# Minibinder variants against hydroxymyristoyl-ACP dehydratase

The target was hydroxymyristoyl-ACP dehydratase from Streptomycetaceae.

Target sequence: MSAVDLLPGAEVVSLDAGTIHTRITIDPSAPVFAGHYPHFPLLPGVFTLDAVDHAVRLHAEQTDGARTELAEVRSVRFAAPVFPGDVLTVECTVKRGDDGERDVRVRCRTDRDKASTLRLRYRDAA

Starting binder sequence: MDKEFEKLIKKYGKYFPYSKEQLELINKLFIKYKRAFDKYKGKEREKMILSIFFGFSYNLALN

Predicted structure:
């Protein structure tokens, strides 16, 4: 089982030259939530990163026909938890740099709260 | 399991509410993304990786 199994439910809400907005329903039955905690299990932050990576790759393909790869995590802040059953909203602003680089700013939300922000650098592949 | 990830789990794992199976899933993503942190070294790298891989869960486990 892989983290990719969490992404089949990803939905593109909007996409234009400089932005992509996706939504993902966090499947409560996903293996990452296995266990019997009296408190709510929480989505590990790297799964949020995986959702963001999917969105940025899709944006690059759809706007430029480009294959892009995550080169650097410049910053990340997790301000609120993401729970099983939440809808994770991923909003990316993409700025093209020189020679196939992309500077990406990300805001992630759920219905409960602002969940996280990220600043990423991507590099287009040949 | 990735050797670097295993060291982090040995050092901090008693504070995280994850089973071995859950950690194996997280390990797969660690392998996928760990090179995106290559500019970070030492304690800074450790903090950055713990922040993103264990995000809000890390904060709850250590509070």
């Amino acid at each position: 089982m892989s983290a990719v199994d969490l992404l089949p439910g990803a939905e593109v809400v909007s996409l234009d030259a400089g932005t992509i907005h996706t939504r993902i329903t966090i499947d409560p039955s996903a293996p990452v939530f296995a266990g019997h905690y009296p408190h709510f299990p929480l989505l590990p932050g790297v799964f949020t990163l995986d959702a963001v990576d999917h969105a940025v790759r899709l944006h690059a393909e759809q706007t430029d026909g480009a294959r892009t790869e995550l080169a650097e995590v410049r910053s990340v802040r997790f301000a609120a938890p993401v729970f099983p059953g939440d809808v994770l909203t991923v909003e990316c602003t993409v700025k093209r740099g020189d020679d196939g680089e992309r500077d990406v700013r990300v805001r992630c939300r759920t219905d409960r709260d602002k969940a996280s922000t990220l600043r990423l650098r991507y590099r287009d592949a040949a | 399991m990735d050797k670097e990830f295993e060291k982090l789990i040995k050092k901090y794992g008693k504070y995280f509410p994850y089973s071995k199976e859950q950690l194996e899933l997280i390990n797969k993503l660690f392998i996928k993304y760990k090179r995106a942190f290559d500019k970070y070294k030492g304690k800074e790298r450790e903090k950055m990786i713990l922040s993103i891989f264990f995000g809000f869960s890390y904060n709850l486990a250590l509070n």

All structures and binding effects were predicted computationally, and none was measured.

## 1. I49V+F56I

Predicted affinity for the target after I49V+F56I was about unchanged, so the starting design remained the baseline. Binder position 49, in helix 3, made no lasting target contact with either side chain. In helix 4, F56 had rested against target A79, A80 and P81, whereas the smaller I56 reached only P81. Full coverage of that loop appeared dispensable.

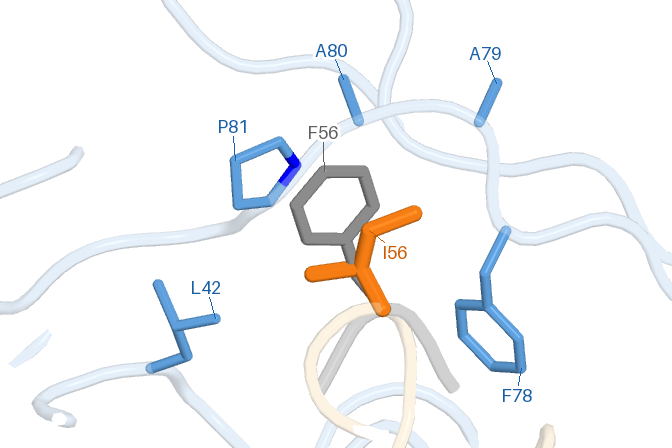
F56I is shown near target A79, A80 and P81, with the old side chain gray, the new one orange and target residues blue. These views use one predicted model apiece and draw its polar contacts as dashes; the discussion ignores those that don't recur across predictions.

## 2. F56A

The binder was modified through F56A, and its predicted affinity held roughly steady. Alanine gave up the ring's packing on target A79 to P81 and only grazed target L42 to G45. Meanwhile, binder I52 gained a backbone hydrogen bond with target G45 and packing against target V46, which may have offset the loss. The baseline kept F56.

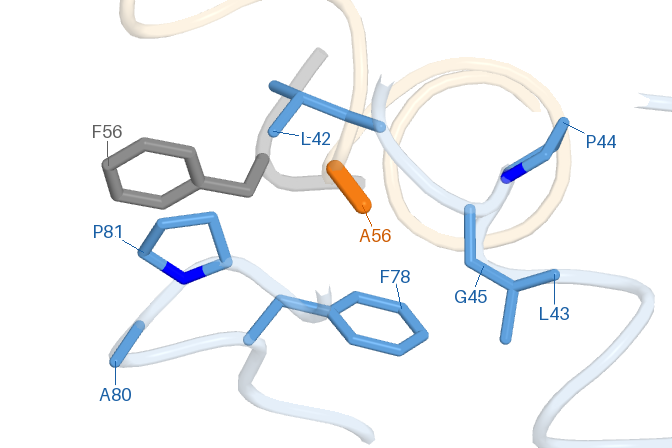
F56A is shown with target L42 to G45, F78, A80 and P81.

## 3. Y33I

Between Y33I and the baseline, the advantage in predicted binding went to the baseline. Y33, in binder helix 2, had lain against target L49, D50, D53 and L70 and hydrogen-bonded to the aspartates. Isoleucine kept only the L49 contact, and binder L25 and L29 lost touch with target P31 and A3, respectively. Tyrosine probably suited this mixed surface by offering a ring to the leucines and a hydroxyl to the carboxylates.

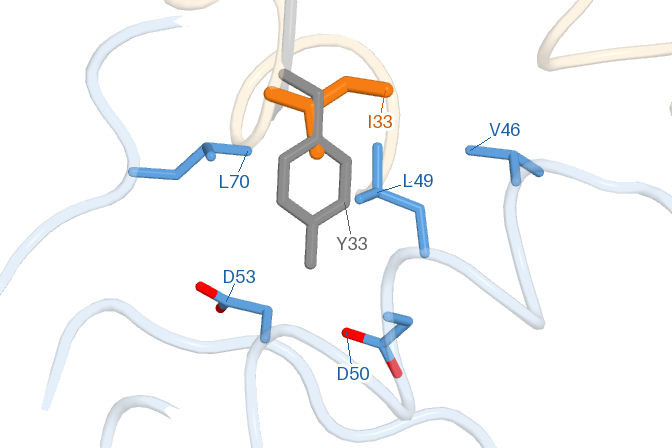
Y33I is shown among target V46, L49, D50, D53 and L70.

## 4. S51A

The binder carrying S51A roughly matched the baseline in modelled binding and was not carried forward. In helix 3, S51 had only brushed target V76 and F78, and A51 brushed F78 alone. Binder I26 picked up a contact with target V46. The serine hydroxyl seemed to contribute little.

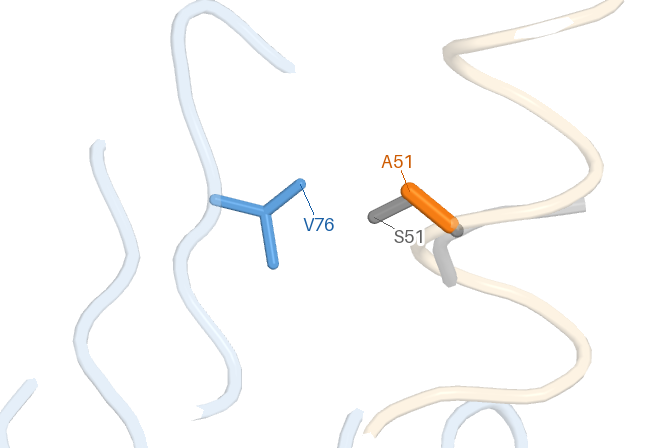
S51A is shown beside target V76.

## 5. Q22I+Y33L

Q22I+Y33L was predicted to be strongly detrimental to binding relative to the baseline, and both helix 2 substitutions were dropped. I22 packed against target P31 and V32 but could not replace the glutamine's hydrogen bond to the V32 backbone. L33, like I33, retained only target L49.

Binder L25 also lost target P31 and V32, and binder I26 lost target P44. New contacts from binder L29 to target D50 and from binder K32 to target D53 did not compensate. Removing hydrogen bonds at separate points along the helix may have loosened its seating, though neither substitution was tested alone.

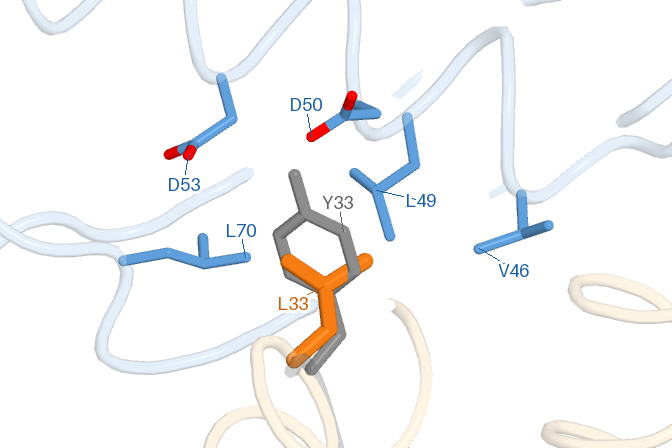
Y33L is shown among target V46, L49, D50, D53 and L70.

## 6. K28A

After K28A, computed affinity was essentially unchanged, and the baseline stood. K28, in binder helix 2, had skimmed target M1, and alanine skimmed target A3 instead. Neighbouring binder L29 lost its packing on A3 without evident cost, suggesting that the target's N-terminus was peripheral.

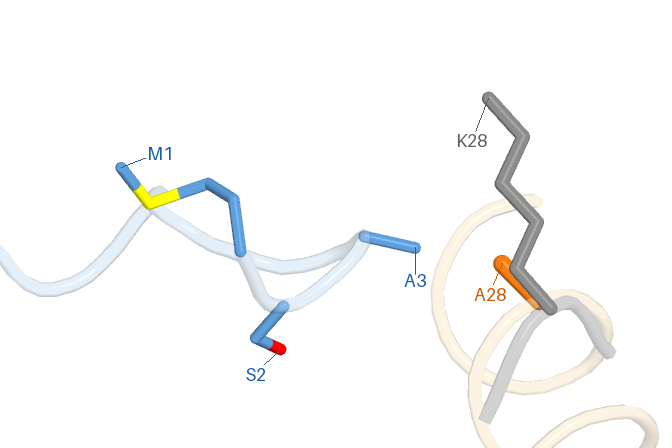
K28A is shown near target M1, S2 and A3.

## 7. A36F+K39S

When the binder was modified through A36F+K39S, its predicted affinity fell sharply, and the pair was discarded. A36, in helix 2, had sat against target L70 and E72 and formed a backbone hydrogen bond with target V73. F36 touched target L70 and A71 but lost that bond, plausibly because its bulk held the backbones apart.

In the following binder loop, S39 gave up the lysine's packing and salt bridge with target E72. Binder Y33 also lost its hydrogen bond to target D53. Crowding, charge removal or both could have caused the decline.

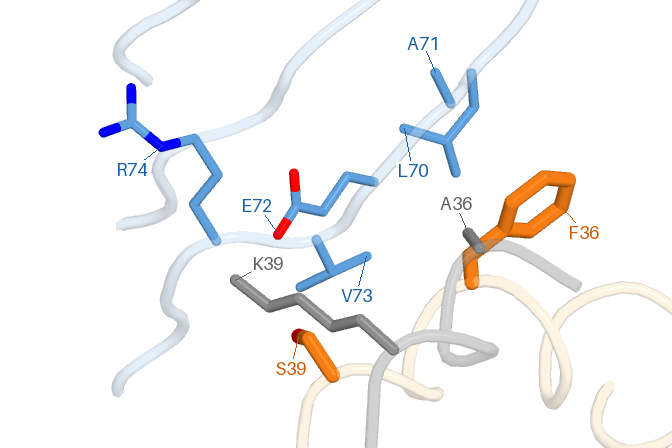
A36F+K39S is shown along target L70 to R74.

## 8. Y18Q+L29I

Comparing Y18Q+L29I with the baseline gave the predicted binding advantage to the baseline, which was retained. Binder loop residue Y18 had leaned on target P44, while glutamine found no stable partner. In helix 2, I29 kept the leucine's contacts with target A3, V46 and F47, but binder L25 and I26 lost target V32 and P44, respectively.

Aromatic rings often stack well on proline, making Y18Q a plausible cause. A shift in helix packing from the β-branched I29 could not be excluded.

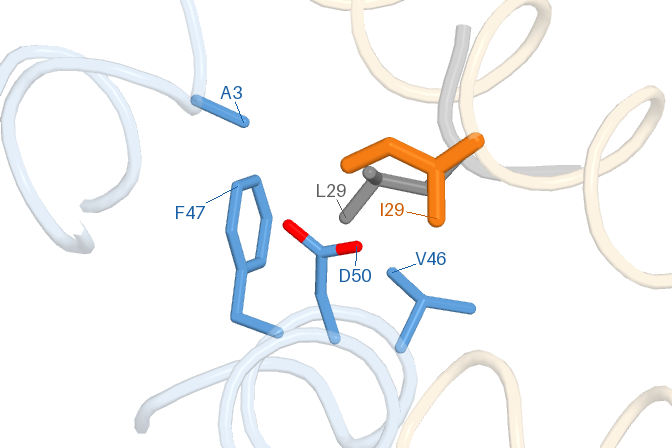
L29I is shown with target A3, V46, F47 and D50.

## 9. F53R+S57L

The variant carrying F53R+S57L performed about as well as the baseline in predicted binding and was not adopted. In helix 3, F53 had packed against target V46, whereas R53 made a backbone hydrogen bond with target G45. In helix 4, L57 settled on target F40, where serine had only grazed target L42. Gains and losses may have cancelled, so the tie did not establish that arginine alone was harmless.

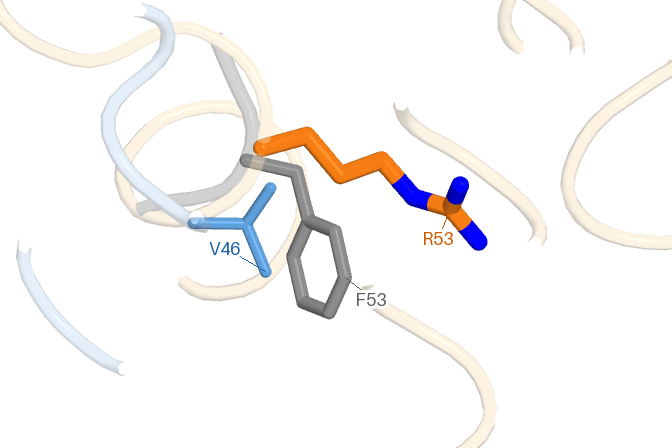
F53R is shown beside target V46.

## 10. A36G+F56L

Relative to the baseline, A36G+F56L was predicted to be about neutral for binding, and neither substitution was kept. G36 lost the alanine's packing on target L70 and E72 but preserved the backbone hydrogen bond with target V73. L56 still reached target A80 and P81, though not A79. Alongside variant 7, this suggested that close backbone approach mattered more at binder position 36 than side-chain packing.

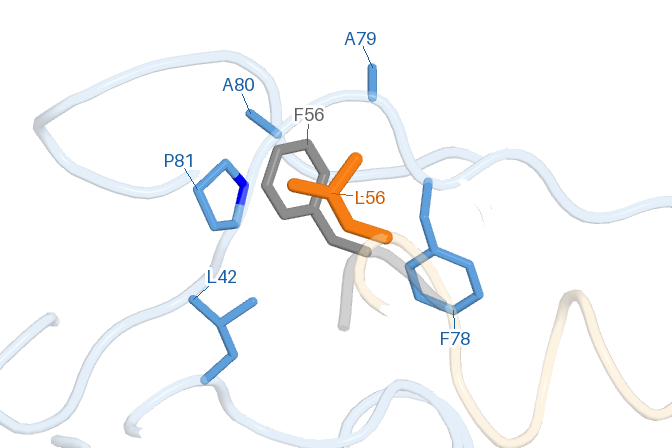
F56L is shown near target L42 and F78 to P81.

## 11. G55Y

Modelled affinity after G55Y stayed about the same, leaving the baseline in place. G55, in the loop between binder helices 3 and 4, had lightly touched target G45 and F78. Tyrosine made no persistent target contact, although binder I52 gained packing on target V46. The added ring apparently found no useful surface.

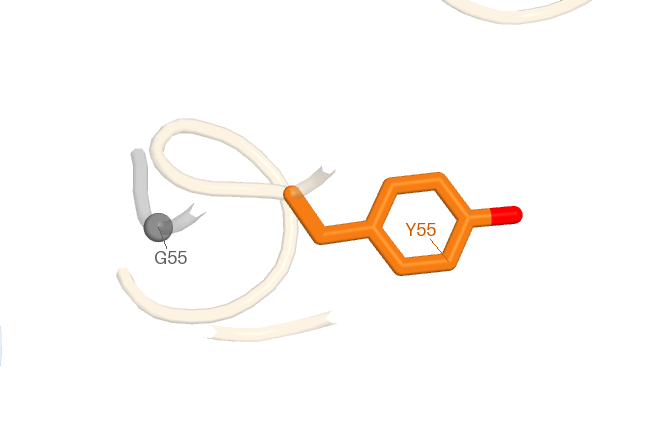
G55Y is shown with the old binder laid onto the new pose and no target residue close enough to draw.

## 12. I52V

With the binder modified through I52V, predicted affinity rose, and this variant became the baseline. In helix 3, valine kept the backbone hydrogen bond with target V46 and the packing on target L49 and V76, while giving up target F78. Adjacent binder F53 gained backbone hydrogen bonds with target G45 and V46. A side chain shorter by one carbon may have let the binder backbone settle closer to the start of that target helix.

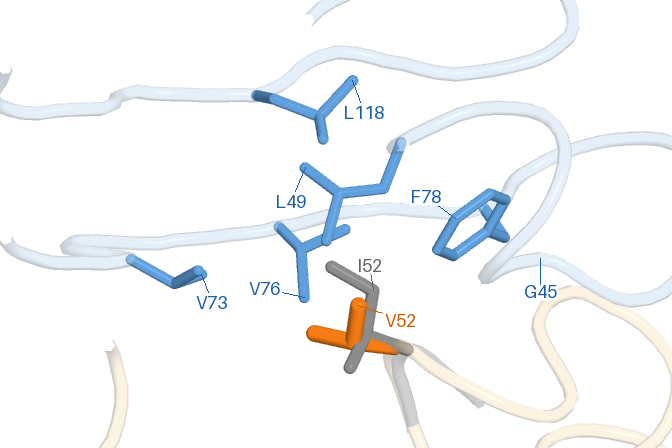
I52V is shown among target G45, L49, V73, V76, F78 and L118.

## 13. F53L

Between F53L and the new baseline, the advantage in computed binding went to the variant, so F53L was carried forward with I52V. Leucine preserved the backbone hydrogen bonds with target G45 and V46 and the packing on V46. Elsewhere, binder I26 gained contact with target V46 and binder L29 with target D50, while binder P17 lost target Y37. The smaller side chain may have made room for helix 2, but its own unchanged contacts did not explain the gain.

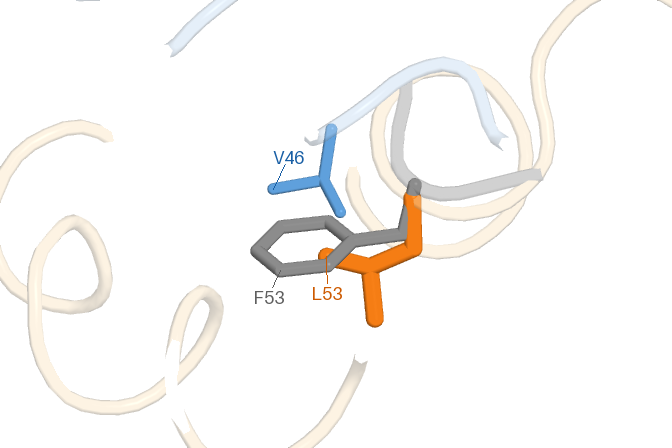
F53L is shown beside target V46.

## 14. F37W

The binder carrying F37W underperformed the baseline in predicted binding, so F37 stayed. Both rings reached from helix 2 to target V73, but with tryptophan, binder I26 lost its contact with target V46. The larger indole may have nudged the helix without adding useful packing, although the local contacts offered no clear explanation.

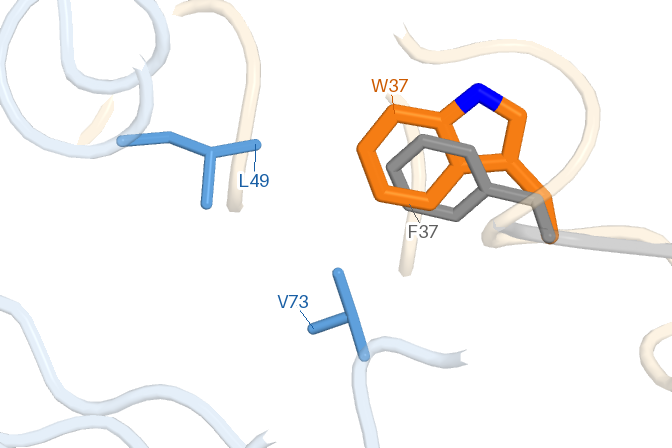
F37W is shown near target L49 and V73.

## 15. S51K+S57A

S51K+S57A was predicted to be beneficial for binding, and both substitutions joined the baseline. The serines had made only glancing contacts, S51 with target V76 and F78, and S57 with target L42. K51 now packed against target V76, presumably through its aliphatic stem, and A57 against target F40.

Added nonpolar contact was a plausible reason, but neither substitution could be credited alone. Binder L57 had also reached target F40 in variant 9 without a net gain.

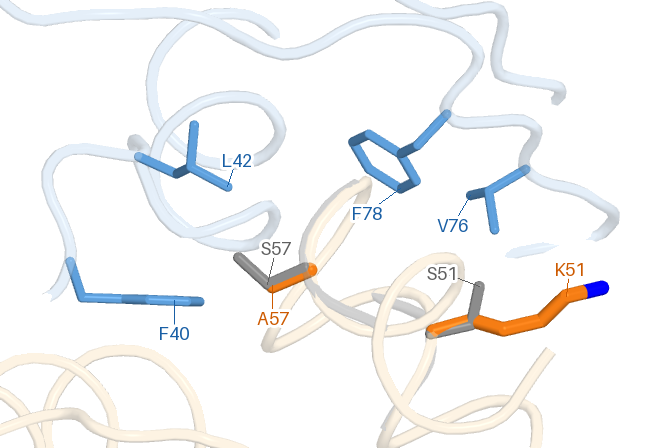
S51K+S57A is shown with target F40, L42, V76 and F78.

## 16. L53F

Predicted affinity after L53F was reduced, and the baseline kept leucine. Restoring phenylalanine left the backbone hydrogen bonds with target G45 and V46 and the packing on V46 intact, so the contacts again did not account for the difference. The result agreed with variant 13, showing that the preference for leucine persisted with binder K51 and A57 present.

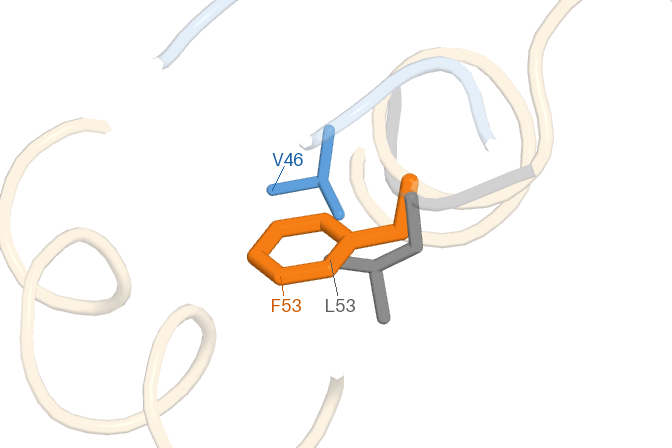
L53F is shown beside target V46.

## The final design and what the predictions favored

The best design was variant 15, which carried S51K+I52V+F53L+S57A. Its predicted binding was far better than that of the starting design, and its interface was modelled with confidence.

Final binder sequence: MDKEFEKLIKKYGKYFPYSKEQLELINKLFIKYKRAFDKYKGKEREKMILKVLFGFAYNLALN

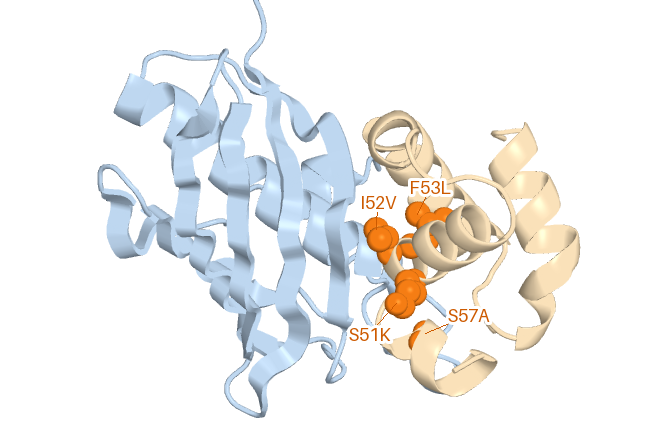
The whole final complex is shown with the target pale blue, the binder pale orange and the S51K+I52V+F53L+S57A side chains as orange spheres.

Along binder helix 2, the predictions favored Y33, whose ring and hydroxyl served the mixed patch of target L49, D50, D53 and L70. They favored a small residue at position 36, compatible with backbone bonding to target V73, and phenylalanine over tryptophan at 37. The best design also kept binder Y18 on target P44, binder Q22 bonded to the backbone of target V32, binder L29 on target V46 and F47, and binder K39 paired with target E72. Evidence for these last positions came only from paired substitutions.

In binder helix 3, the predictions favored modest aliphatic side chains, valine at 52 and leucine at 53, with backbone hydrogen bonds to target G45 and V46. Binder K51 and A57 were favored together, against target V76 and F40, respectively. Binder positions 28, 49, 55 and 56 tolerated the substitutions tried but gained nothing from them.

The changes to avoid, on these predictions, were an aliphatic residue at binder position 33, the pairs A36F+K39S and Y18Q+L29I, and extra bulk at 37, 52 or 53. Overall, the target appeared to favor a binder that kept its polar anchors and used side chains compact enough for the backbones to meet.